A tryptophan on a loop is the most distinctive residue at this site on the target, a cyclophilin-like domain-containing protein from Pseudomonadota. All structures and binding effects here are computed predictions, not measurements.

Target sequence: MKINVIANGKTLSATISNGTSAQDFYKMLPLELELSDYAGEEKISYLPRKLDVSQEPSGVSASIGDINYYAPWGNLAIFYKPHEKSRGLVHLGKFDGDFSAILSGEKIKVRLEKAE

Starting 76-residue minibinder: MNVDFSKIDFEEESVILIYKRGDKIFKVVIEKGIVTIYELIDGKWVEDWKGEVDKRGKRMLNEVIKHEDVLYLKIN

Here is the predicted structure of the unmutated complex.
């Protein structure tokens, strides 16, 4: 399943994975979020509710372009650098191509919506 | 606040942290290596997360006390 991520007037494409948490995330769209830089490695924003992670591995590593969820704090985590496996990190999806538009500045407002 | 959670031994120390994020209030209890995070909902603490965290989780705790409104913090 595909989503659109709209930032600074640009529409970016991403693919949502088949996991139960990723499907739970897909069901809450559309969302408007403000992404903040975290650690020079990721953009994060709290989600309006916690995802159900009961069927997910205890943690995953992350690759550039991954759209993940950090269960302890309930935040979306979009990686623009690799990250080692971390307990509580859950894979939701991945950008299909260039996503540099969301990397502008310390904070950026984005809209996430289902792609038809 | 001058606490660095990366230097706290979660197996030996216990922690109670209460903080406010917007209109939400959370409680973090750390005891014998287990982190339990609650949200205050309708006057009751409702469990959001329970488990061990790694260095990423300790870094997130440091971000919480740096950026959020800390209402209570006790470390024993």
């Amino acid at each position: 399943m595909k989503i659109n991520v709209i930032a600074n007037g640009k529409t970016l494409s991403a693919t949502i994975s088949n996991g139960t948490s990723a499907q739970d995330f897909y069901k809450m769209l559309p969302l408007e979020l403000e992404l903040s830089d975290y650690a020079g490695e990721e953009k994060i924003s709290y989600l309006p509710r916690k995802l159900d992670v009961s069927q997910e591995p205890s943690g995953v590593s992350a690759s550039i372009g991954d759209i993940n969820y950090y269960a302890p704090w309930g935040n979306l985590a979009i990686f623009y650098k690799p990250h080692e496996k971390s307990r509580g990190l859950v894979h939701l999806g991945k950008f299909d191509g260039d996503f540099s538009a969301i990397l502008s500045g310390e904070k950026i407002k984005v809209r996430l919506e289902k792609a038809e | 606040m001058n606490v660095d959670f990366s230097k706290i031994d979660f197996e030996e120390e216990s922690v109670i942290l209460i903080y406010k994020r917007g209109d939400k209030i959370f409680k973090v209890v750390i005891e014998k290596g287990i982190v339990t995070i609650y949200e205050l909902i309708d006057g009751k603490w409702v469990e959001d997360w329970k488990g061990e965290v790694d260095k990423r989780g300790k870094r997130m705790l440091n971000e919480v006390i740096k950026h959020e409104d800390v209402l209570y913090l006790k470390i024993n």

That tryptophan, W73, initially touches binder residues Y19 and I37 from the sheet, and M60, L61 and V64 from the helix. Each step mutates the binder and is compared with the running best.

### Step 1: E63R

E63R, in the helix, gives a better predicted binder and is kept. Glutamate touches only target Y38, whereas arginine also reaches I44, and the backbone of binder M60 gains a hydrogen bond to Y38. The longer side chain probably helps by spanning both target residues.

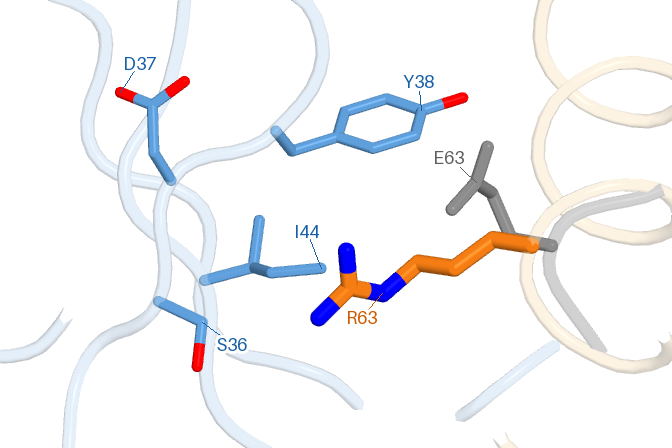
E63R near target Y38 and I44, with the old side chain gray, the new one orange and target residues blue. The close-ups each come from a single predicted structure, whose polar contacts are dashed; the discussion ignores those that don't recur across predictions.

### Step 2: I37A/R56S/R63M

With I37A/R56S/R63M, the design is far less likely to bind, by the model, and is discarded. Beforehand, I37 in strand 3 touches target W73, while in the helix R56 forms a salt bridge with target E42 and R63 covers target Y38 and I44. The mutant cannot be placed reliably, so its contacts are unknown and no single mutation can be blamed.

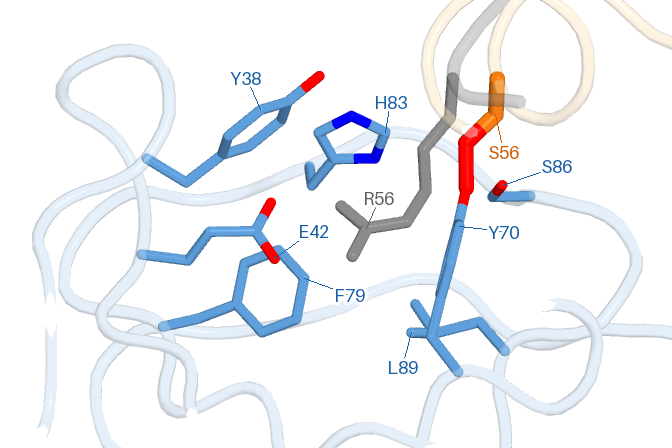
R56S among target E42, Y70, H83, S86 and L89.

### Step 3: G57F/M60F

The helix pair G57F/M60F is predicted to bind more tightly and joins the running best. F57 retains glycine's backbone hydrogen bond to target Y70 and adds a ring against P72 and W73. F60 keeps methionine's contacts with target Y38, Y70 and W73 and adds I44. Rings plausibly fill this aromatic surface better, though their separate shares are unknown.

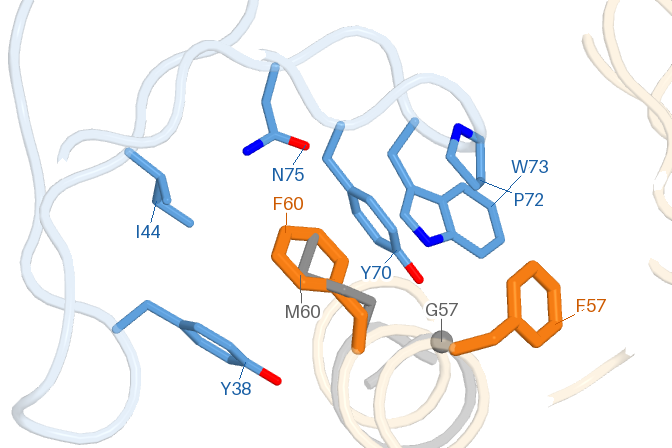
G57F and M60F with target Y38, I44, Y70, P72 and W73.

### Step 4: R59I

R59I makes a poorer predicted binder and is dropped. This helix position trades a salt bridge with target E41 for contact with Y38, while binder Y19, V28 and F57 all lose touch with target W73. The branched side chain may shift how the binder sits.

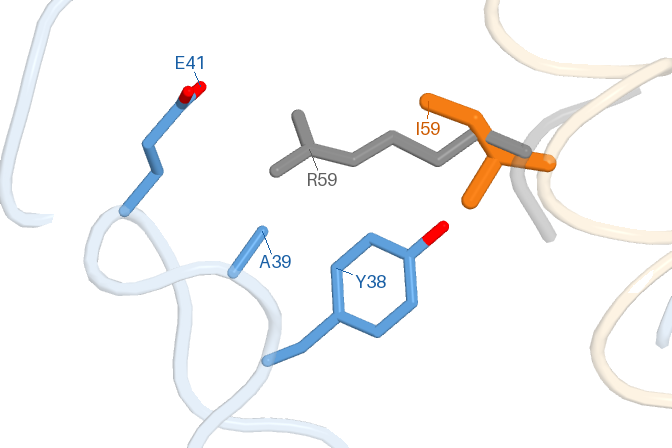
R59I beside target Y38, A39 and E41.

### Step 5: K24N/V64Y

Predicted binding is weaker with K24N/V64Y, so neither stays. In strand 2, K24 only grazes target P48 and R49, and asparagine finds no lasting partner. In the helix, V64 rests on target W73, but tyrosine lies against Y38 and I44 instead, and binder R63 loses I44. Crowding is plausible, although V64Y is not tested alone.

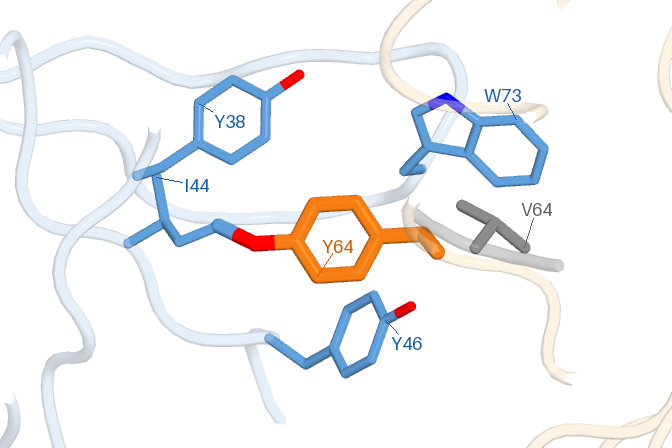
V64Y with target Y38, I44, Y46 and W73.

### Step 6: R21L

R21L, in strand 1, leaves predicted binding about the same and is not adopted. Leucine still lies against target Y46 but gives up arginine's hydrogen bond to the W73 backbone, suggesting that this bond adds little.

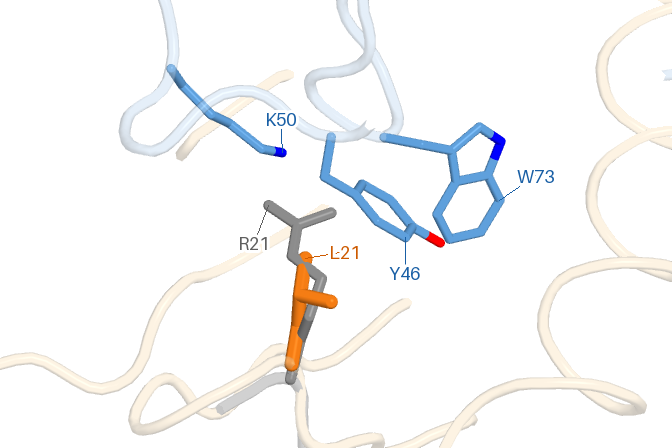
R21L near target Y46, K50 and W73.

### Step 7: R59Q

The R59Q design is about as likely to bind, by the model, and arginine stays. Glutamine loses the salt bridge to target E41 and merely brushes Y38. The bridge therefore looks dispensable, and its loss alone is unlikely to explain isoleucine's result.

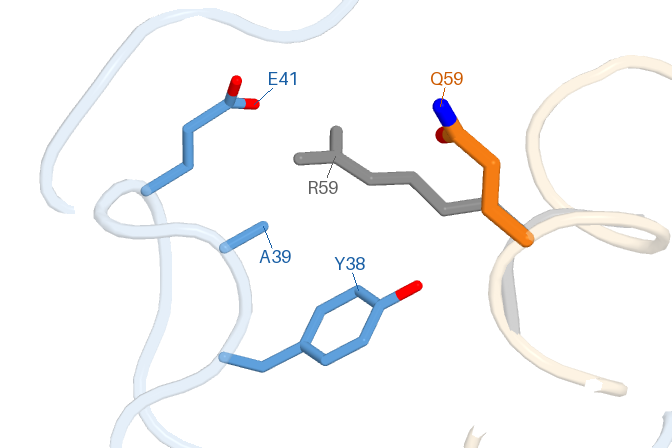
R59Q beside target Y38, A39 and E41.

### Step 8: F60L/E68D

F60L/E68D is predicted to bind more weakly and is set aside. Binder loop residue 68 holds its hydrogen bond and packing with target Y46 either way. L60, however, loses target I44 and the backbone hydrogen bond to Y38. That points toward the missing ring, without clearing E68D.

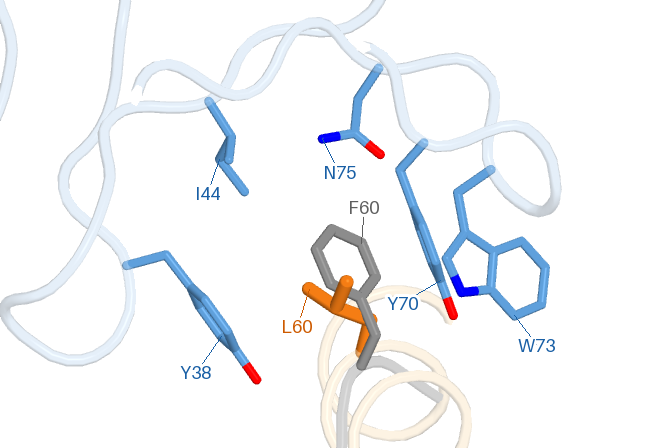
F60L among target Y38, I44, Y70, W73 and N75.

### Step 9: R56A

R56A yields a far poorer predicted binder, so arginine remains. From the helix it pairs with target E42, hydrogen bonds to H83 and lies along Y70, H83, S86 and L89. Alanine keeps only glancing contact with Y70, H83 and S86. This pocket appears to need arginine's reach and charged tip, which could also account for step 2.

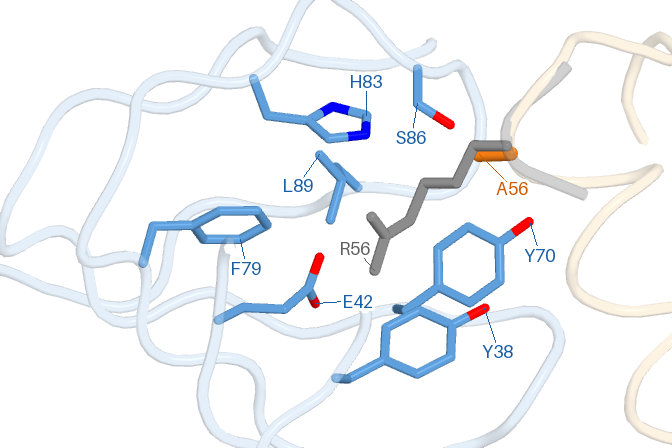
R56A among target E42, Y70, H83, S86 and L89.

### Step 10: V64I

Predicted binding hardly changes with V64I, and valine is retained. Both side chains rest on target W73, so this helix position seems to accept an extra carbon without profiting from it.

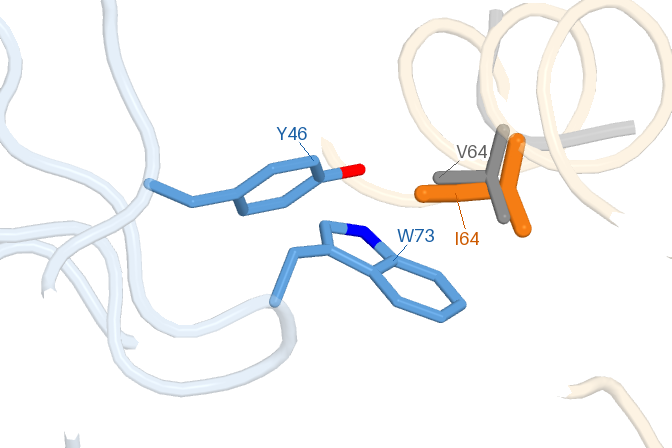
V64I near target Y46 and W73.

### Step 11: D48T

D48T, in strand 4, makes the design more likely to bind, by the model, and is carried forward. Packing against target K50 persists, with a hydrogen bond replacing the salt bridge, while binder D54 loses its hydrogen bond to target S86. These contacts do not explain the gain, though threonine's preference for strands might.

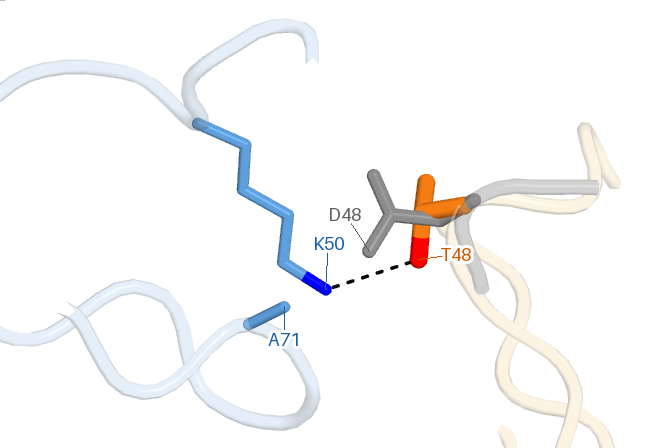
D48T beside target K50 and A71.

### Step 12: R21K/E52P/R63F

The triple mutant R21K/E52P/R63F is predicted to bind far more weakly and is rejected. K21 lacks the hydrogen bond to the target W73 backbone, P52 cannot form a salt bridge with target R87, and F63 still covers target Y38 and I44. Proline may distort strand 4, but its effect cannot be separated from the others.

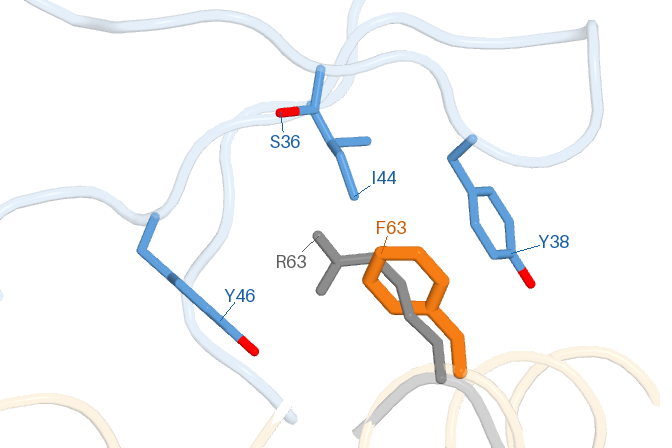
R63F with target S36, Y38, I44 and Y46.

### Step 13: R63E

Reverting with R63E produces a poorer predicted binder, and the running best stands. Glutamate touches target Y38 but misses I44, and binder F60 loses its backbone hydrogen bond to Y38. This mirrors step 1, now with phenylalanines nearby in the helix.

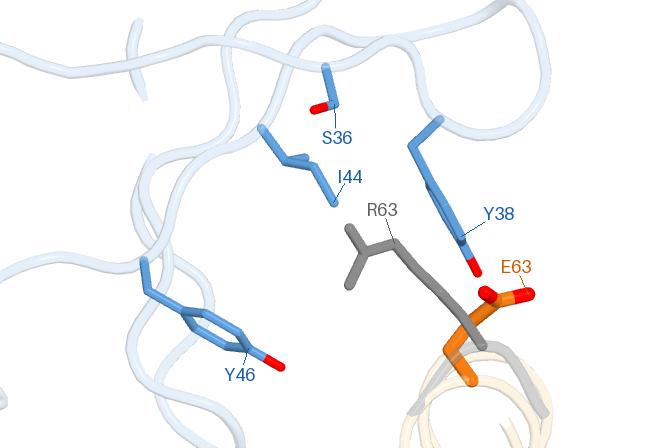
R63E with target S36, Y38, I44 and Y46.

### Step 14: K58Y/R63E

By the model, K58Y/R63E is far less likely to bind, and it is not kept. E63 again misses target I44, while helix position 58 has no stable target contact as lysine or tyrosine. Since the drop exceeds that for R63E alone, K58Y seems to add a cost that the contacts do not reveal.

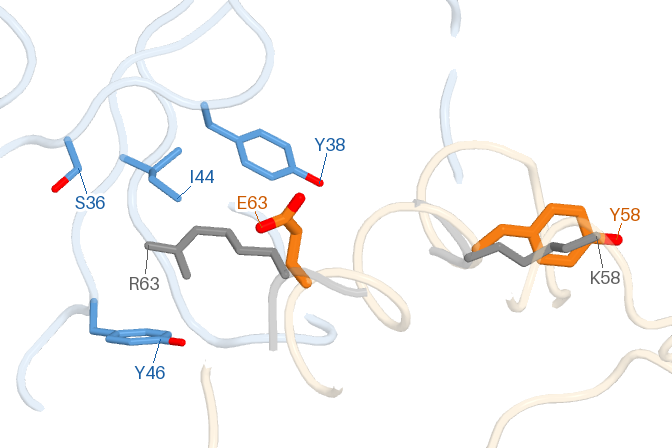
K58Y and R63E, shown with target Y38, I44 and Y46.

### Step 15: F10L/E52L/D69E

F10L/E52L/D69E is a better predicted binder and becomes the running best. L52 in strand 4 lies against target R87 without glutamate's salt bridge, while loop residue 10 and strand 5 residue 69 have no steady partner before or after. Binder R59 gains contact with target Y38, and binder F60 with target N75. Leucine may suit the aliphatic stem of R87, but the gain belongs to the set.

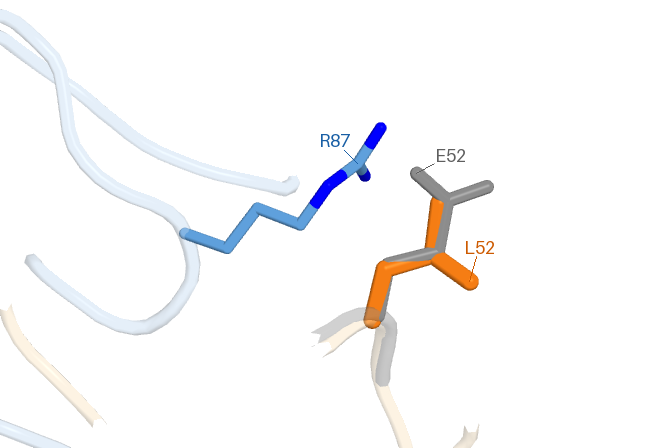
E52L beside target R87.

### Step 16: Y19R/L52E

Y19R/L52E weakens predicted binding and is dropped. Arginine in strand 1 still meets target W73, but the restored E52 only skims target R87, and the Y38 and N75 contacts gained in step 15 disappear. Losing either the aromatic ring or the leucine could be responsible.

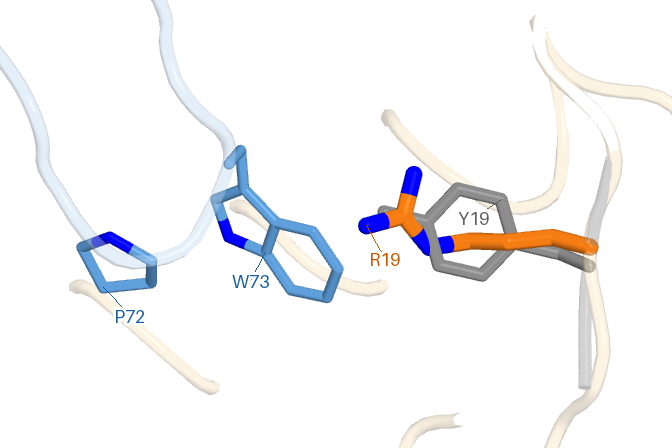
Y19R near target P72 and W73.

### Step 17: E47K

E47K makes essentially no difference to predicted binding and is left out. Neither side chain at this strand 4 position engages the target consistently, which probably explains why reversing the charge is tolerated.

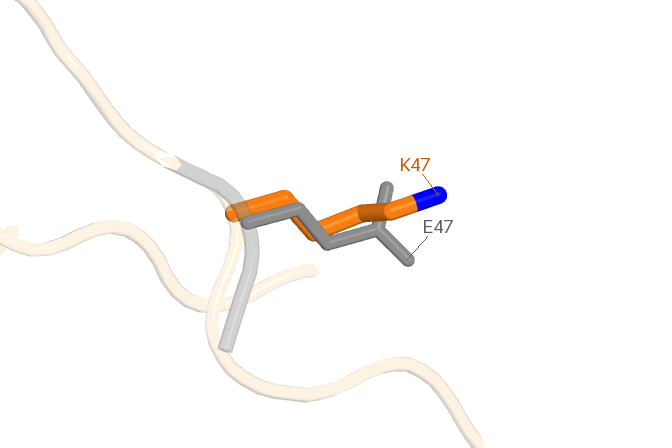
E47K, with no target residue close enough to draw.

### Step 18: R63E

Applied to the updated running best, R63E is predicted to bind more weakly, so arginine stays. Glutamate keeps target Y38 and picks up W73 but loses I44, while binder Y19, V28 and I37 come away from W73. The missing I44 contact is common to every E63 design.

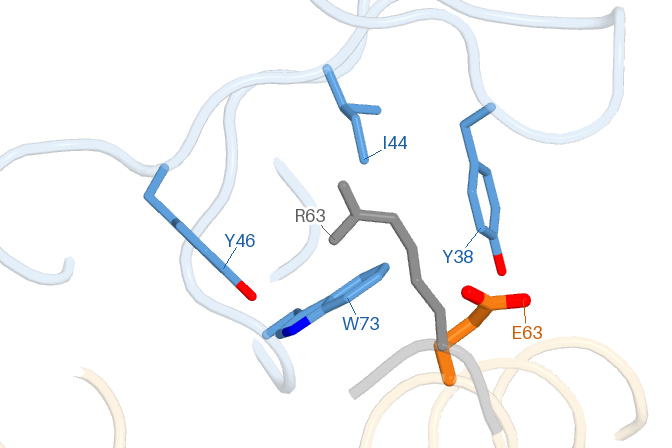
R63E with target Y38, I44, Y46 and W73.

### What this target wants

The best design overall carries F10L/D48T/E52L/G57F/M60F/E63R/D69E. It is a far better predicted binder than the start, with a confidently modelled interface.

Final sequence: MNVDFSKIDLEEESVILIYKRGDKIFKVVIEKGIVTIYELIDGKWVETWKGLVDKRFKRFLNRVIKHEEVLYLKIN

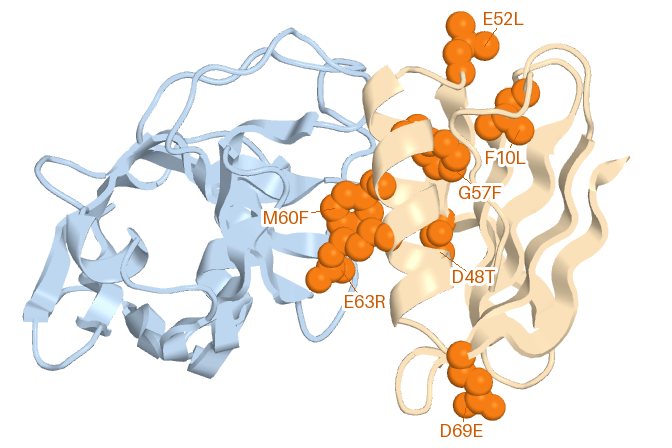
The final complex, with the target pale blue, the binder pale orange and side chains that differ from the start as orange spheres.

The predictions favor a binder helix with arginine at 56, reaching target E42 and H83, and arginine at 63, spanning target Y38 and I44. Single mutations support both. Between them, the phenylalanine pair at 57 and 60 covers the target's aromatic patch, while binder Y19, V28, I37, L61 and V64 help surround target W73. On strand 4, they favor threonine at 48 against target K50 and, less certainly, leucine at 52 against target R87.

The predictions argue against alanine at binder position 56, glutamate at 63 and isoleucine at 59. Proline at 52, leucine at 60 and tyrosine at 58 or 64 are suspect, though seen only in combinations. Salt bridges from binder positions 48, 52 and 59 appear replaceable, so the one to preserve is the closely packed bridge from binder R56 to target E42.